The starting design was a 92-residue minibinder that lay against its target, a bacterial toxin, through two helices and a short strand.

Target sequence: MNSRKLKSFLLTKDADSDLDEIFDYTEGEYGFNQAVKYLSDLDNLFEQLVQNPNLGRERNEIKKGIYSIIENEHIVFYEIHENHILIARVLHGRRDIPKFIK

Starting binder: QLRLTPELLAAFAADMRAFERWVVEQFGLVGEMAASGAGYSRAETRARLREVEHMTRALPDLLARRYNRRIRELNGLDGDDDDVYYEYEVDQ

Backbone model:
Amino acid sequence: MNSRKLKSFLLTKDADSDLDEIFDYTEGEYGFNQAVKYLSDLDNLFEQLVQNPNLGRERNEIKKGIYSIIENEHIVFYEIHENHILIARVLHGRRDIPKFIK
Amino acid sequence: QLRLTPELLAAFAADMRAFERWVVEQFGLVGEMAASGAGYSRAETRARLREVEHMTRALPDLLARRYNRRIRELNGLDGDDDDVYYEYEVDQ
């Protein structure tokens, strides 16, 4: 598993909604170009996770099999599956994390 | 009948115009990176071009999904969402 070449990442509906909220907030505060840049940085991180799934920290105390990694002011929660990374949530670092992870 | 507001339609149109300007700007910047004497390797320029190409595909989908989500919310249909995963293949 760990040395296996993964090919893709998937976004859950919740993670997609998280990205939309991040885009909305960033666009309102800093403009469209900055919002795109932040999403591009997150996308680059997701691609890095596909290449090296163990970059994040294992967070079994939150949910069995979940990992986390920090990007700027957000924490990316993800799972490692046979053929892909599943991006479960992208949450602002000040949120009550256990409340938002099912 | 679905309810739409002029404000919602204007917001979508503005997003699409901003996206168009962003695309033109990004390909221009990649061209500057590729220019002789710019200080970027060919590998760095290719990596940036791949990123721009990926976002050029991903952003229209994201914008369309946020617009559709807002239409559903306006019309009380947001409980009809399916569990959907959005897949992004990564080049090796």

The binder's first helix rested Trp22 on target Phe32, Asn33 and Val36. Its second helix crossed the target's helical face, presenting Arg65, Arg66, Arg69 and Arg70 to an acidic patch around target Asp16, Asp20 and Asp24. Its strand paired with the backbone of target Phe9 and Leu11. All structures were computer models, and all effects on binding were predicted from them rather than measured.

## Round 1: Position 54

Mutating binder histidine 54 to tyrosine was predicted to be harmful. Either ring touched and hydrogen-bonded to target Asp43, but the variant lost hydrogen bonds from binder Glu25 and Glu51 to target Asn33 and Ser40, suggesting an indirect cost.

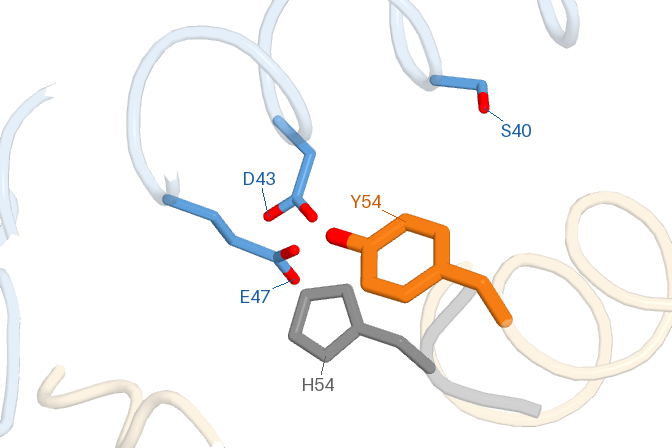
Histidine 54 (gray) to tyrosine (orange), with target Ser40, Asp43 and Glu47 in blue. These views use one predicted model apiece and draw its polar contacts as dashes; the text counts only contacts that most of the models share.

## Round 2: Position 62

Leucine 62 to phenylalanine outperformed the starting design in silico and became the current lead. Leucine had only grazed target Phe23 and Leu39. The larger ring settled against both and reached target Leu19 and Asp20, apparently filling a mostly hydrophobic hollow.

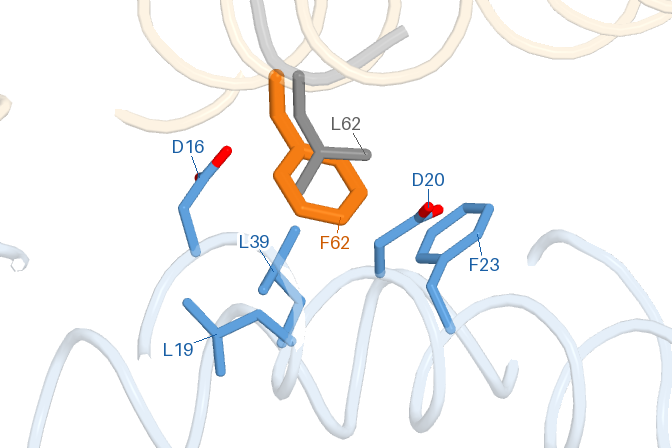
Leucine 62 to phenylalanine, with target Leu19, Asp20, Phe23 and Leu39.

## Round 3: Position 62

Phenylalanine 62 to isoleucine was expected to hurt badly. Of the ring's target partners, only Leu39 remained, probably because the shorter, branched side chain could not span the hollow.

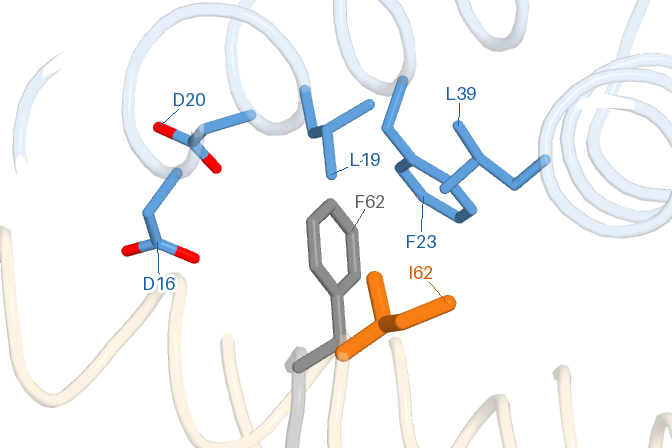
Phenylalanine 62 to isoleucine, near target Leu19, Phe23 and Leu39.

## Round 4: Positions 18, 62, 70 and 78

Alanine 18 to leucine, phenylalanine 62 to tyrosine, arginine 70 to asparagine and aspartate 78 to glutamate together greatly underperformed the current lead in silico. Binder positions 18 and 78 kept their contacts, and Tyr62 added hydrogen bonds to target Leu19 and Asp20, but position 70 lost its salt bridges to target Asp20 and Asp24. Lost charge pairing or a buried hydroxyl may have been responsible, though neither was tested alone.

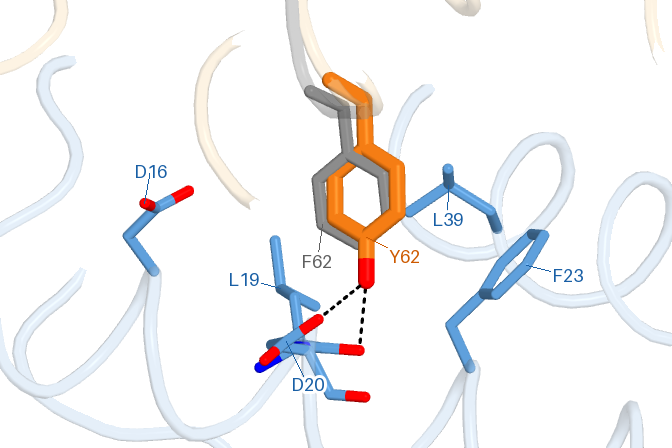
Phenylalanine 62 to tyrosine, beside target Leu19, Asp20 and Phe23.

## Round 5: Positions 19, 25, 62 and 69

Combining phenylalanine 19 to leucine, glutamate 25 to glutamine, phenylalanine 62 to lysine and arginine 69 to threonine was predicted to be very harmful. The variant could not be placed reliably on the target. Plausible causes included a charge in the hydrophobic hollow and the removal of binder Arg69, which had paired with target Asp16 and Asp20.

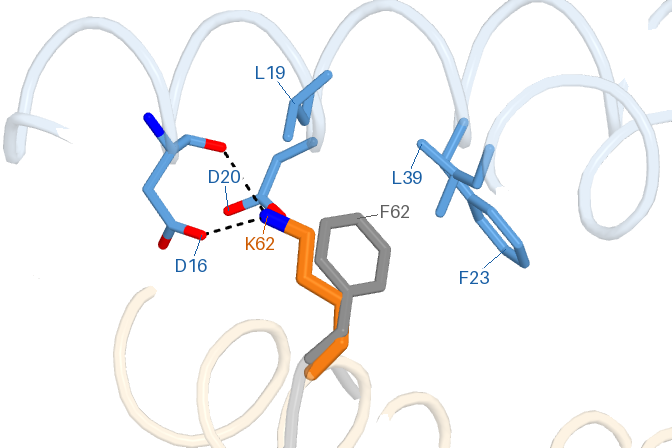
Phenylalanine 62 to lysine, with target Asp20, Phe23 and Leu39.

## Round 6: Position 65

Arginine 65 to serine underperformed in silico. Arginine had formed a salt bridge with target Asp16, whereas the short, neutral serine found no lasting partner. Binder Val90 also lost contact with target Phe9.

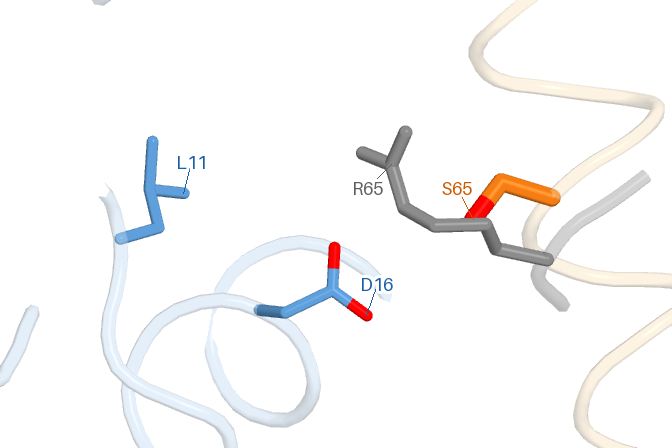
Arginine 65 to serine, near target Leu11 and Asp16.

## Round 7: Position 55

Methionine 55 to glutamine was expected to help greatly, and it joined Phe62 in the current lead. Methionine had lain against target Leu39 and Ser40, while glutamine lay against Val36 and Ser40. Neighboring binder His54 gained a hydrogen bond to target Ser40 and contact with target Asn44, although binder Phe62 slipped off target Leu19. The benefit may have come from reseating the helix along this partly polar surface.

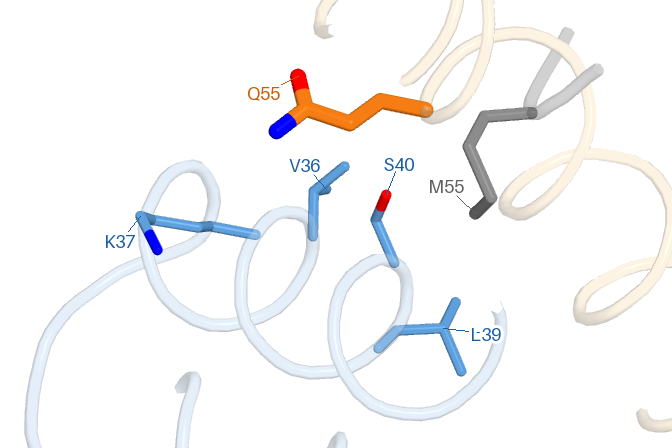
Methionine 55 to glutamine, with target Val36, Leu39 and Ser40.

## Round 8: Position 87

In the binder's strand, glutamate 87 to valine was predicted to be harmful. Valine still touched target Leu10 but gave up the packing and hydrogen bond with target Ser8, which suggested a need for a longer, polar side chain.

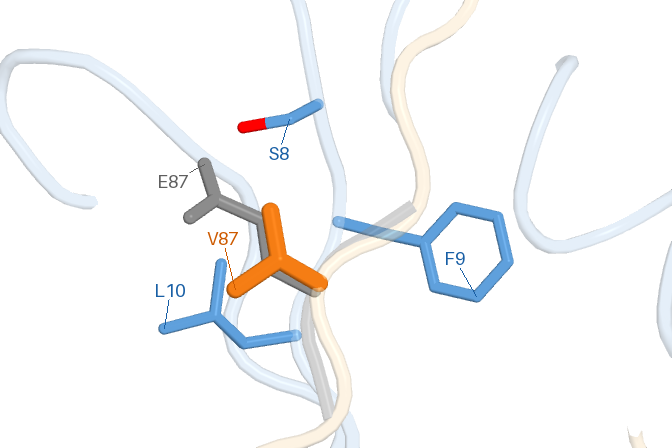
Glutamate 87 to valine, beside target Ser8 and Leu10.

## Round 9: Position 88

Tyrosine 88 to phenylalanine underperformed the current lead in silico. Both rings touched target Phe9 and Leu11, and the backbone pairing survived. Contacts elsewhere were both gained and lost, leaving the hydroxyl's value unexplained.

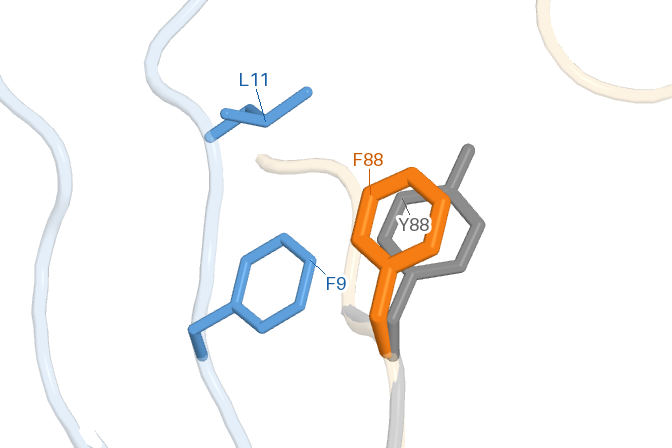
Tyrosine 88 to phenylalanine, with target Phe9 and Leu11.

## Round 10: Position 22

Tryptophan 22 to phenylalanine was predicted to be harmless, but offered no gain and was not kept. The smaller ring still covered target Phe32 and Val36 and also touched Asn33, so either aromatic seemed adequate.

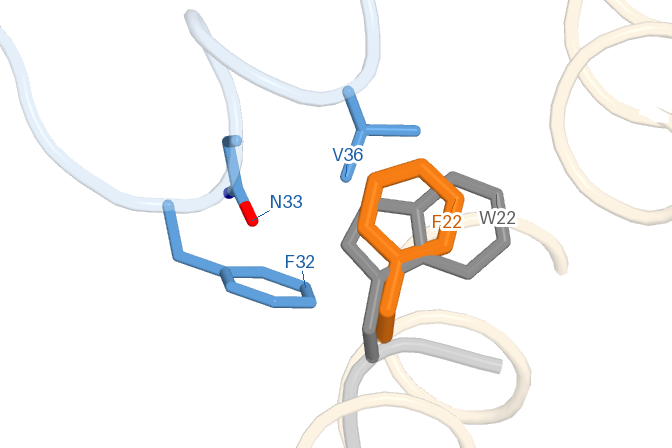
Tryptophan 22 to phenylalanine, near target Phe32, Asn33 and Val36.

## Round 11: Position 17

Arginine 17 to alanine was expected neither to help nor to hurt, and the current lead stood. Neither side chain engaged the target steadily from this spot on the first helix. Binder His54 lost a hydrogen bond to target Glu47 without evident cost.

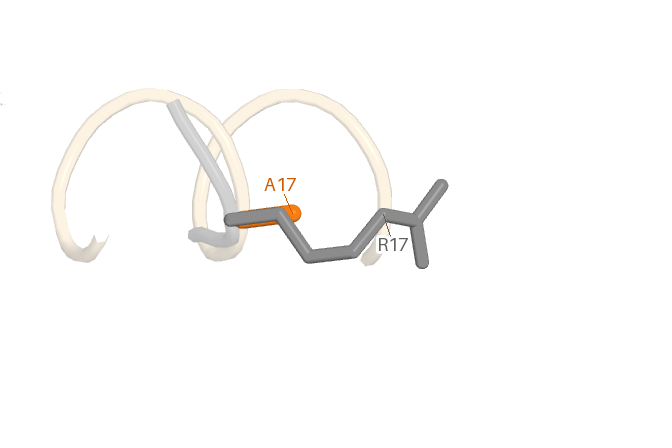
Arginine 17 to alanine, with no target residue close enough to draw.

## Round 12: Position 59

Leucine 59 to valine matched the current lead in silico and was not adopted. Valine kept contact with target Val36 but fell short of Phe23 and Phe32. A new hydrogen bond between binder Trp22 and target Asn33 may have compensated.

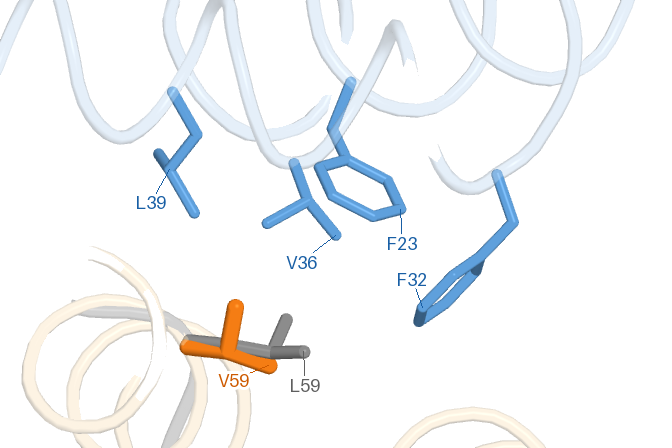
Leucine 59 to valine, with target Phe23, Phe32 and Val36.

## Round 13: Positions 25, 26, 62 and 69

Together, glutamate 25 to histidine, glutamine 26 to tyrosine, phenylalanine 62 to tyrosine and arginine 69 to lysine were expected to hurt severely. No dependable model of the complex emerged. Binder positions 25 and 26 had merely brushed target Asn33, so the closely engaged positions 62 and 69 were likelier, though unproven, causes.

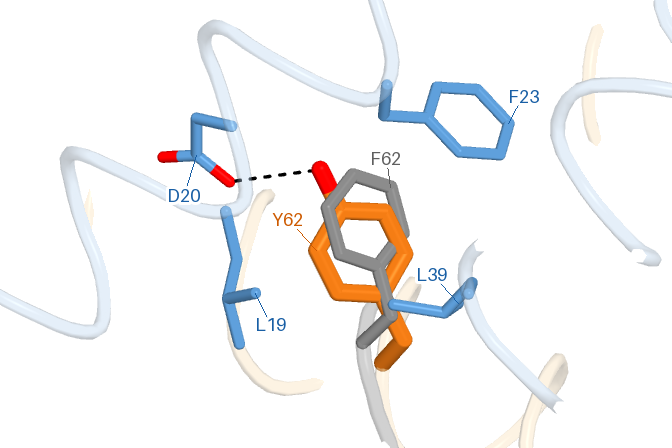
Phenylalanine 62 to tyrosine, with target Leu19, Asp20, Phe23 and Leu39.

## Round 14: Position 84

In a binder loop, valine 84 to tryptophan was predicted to be neutral and was not carried forward. A backbone hydrogen bond with target Lys13 gave way to packing against that residue, while binder Gly79 picked up a hydrogen bond to it, apparently an even exchange.

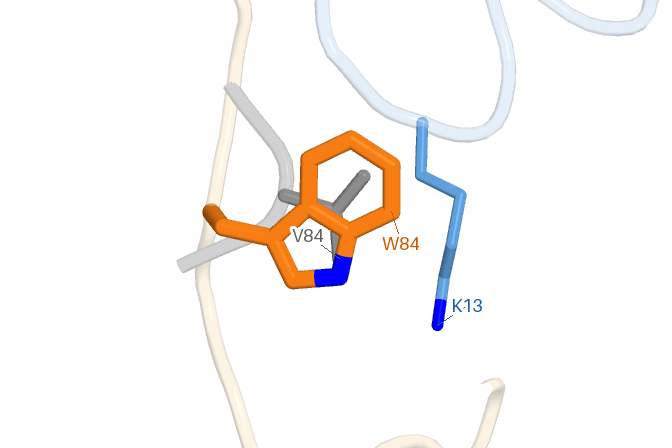
Valine 84 to tryptophan, beside target Lys13.

## Round 15: Positions 51, 55, 66 and 87

A variant carrying glutamate 51 to leucine, glutamine 55 to lysine, arginine 66 to methionine and glutamate 87 to asparagine underperformed by a wide margin in silico. Its position on the target was uncertain. Methionine could not replace arginine's salt bridges to target Asp20 and Asp24, and binder Lys55 may have repelled target Lys37, but the effects could not be separated.

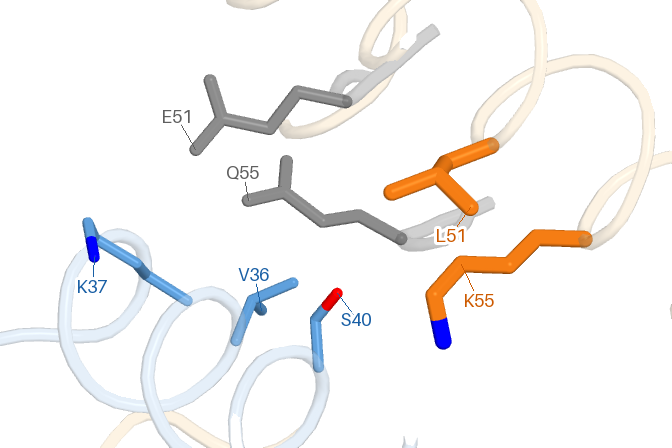
Glutamine 55 to lysine and glutamate 51 to leucine, overlaid on the earlier design's pose, with target Val36, Lys37 and Ser40.

## Round 16: Positions 22, 56, 58 and 60

Tryptophan 22 to phenylalanine, threonine 56 to valine, alanine 58 to valine and proline 60 to glycine were jointly predicted to be helpful, and all entered the current lead. Binder Ala58 had touched only target Asp43, whereas valine also reached Leu39 and Ser40. Binder Phe22, neutral alone, again added contact with target Asn33, and positions 56 and 60 stayed off the interface. Fuller packing or removal of a helical proline may have outweighed losses elsewhere, including binder Val84's backbone bond to target Lys13, but no single mutation could be credited.

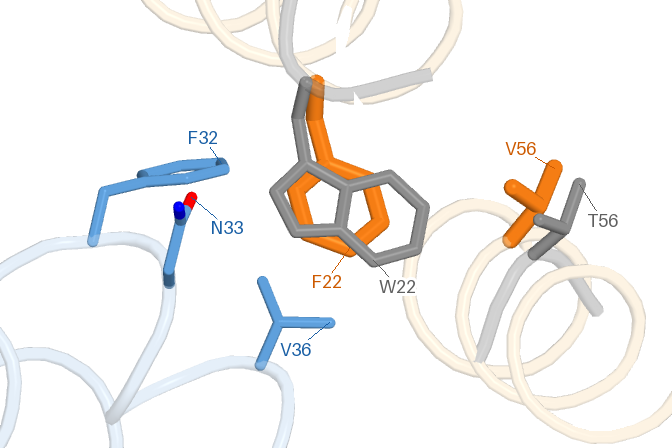
Tryptophan 22 to phenylalanine and threonine 56 to valine, with target Phe32, Asn33 and Val36.

## What the target wanted from a binder

The best design came from round 16 and carried the new residues Phe22, Gln55, Val56, Val58, Gly60 and Phe62. It far outperformed the starting design in silico, with a confidently modelled interface.

Final binder: QLRLTPELLAAFAADMRAFERFVVEQFGLVGEMAASGAGYSRAETRARLREVEHQVRVLGDFLARRYNRRIRELNGLDGDDDDVYYEYEVDQ

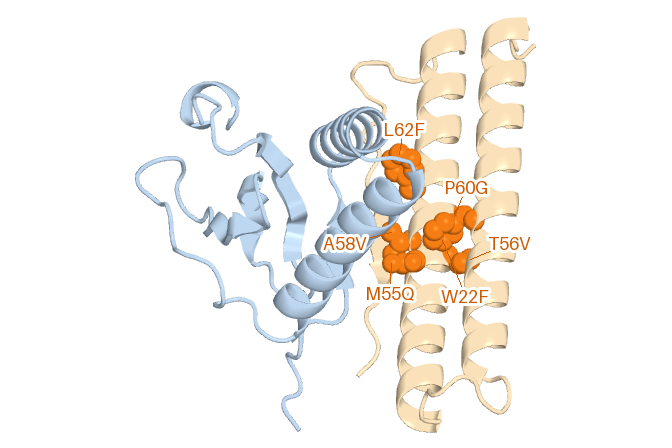
The final complex, with the target pale blue, the binder pale orange and the side chains changed from the start as orange spheres.

The predictions favored phenylalanine at binder position 62, against target Phe23 and Leu39, and glutamine at 55 beside a hydrogen-bonding His54. Valine at 58 was favored only as part of a group. Binder arginines 65, 66 and 69 matched the target's acidic patch, although only Arg65 was tested alone. Along the binder's paired strand, the models preferred glutamate at 87 and tyrosine at 88. Position 22 accepted either aromatic tried, and positions 17, 59 and 84 tolerated their substitutions.

The predictions argued against an aliphatic residue at binder position 62, tyrosine at 54, and removal of the charged or polar groups at 65, 87 and 88. Tyrosine and lysine at 62 also fared poorly, though only ever in combination with other mutations.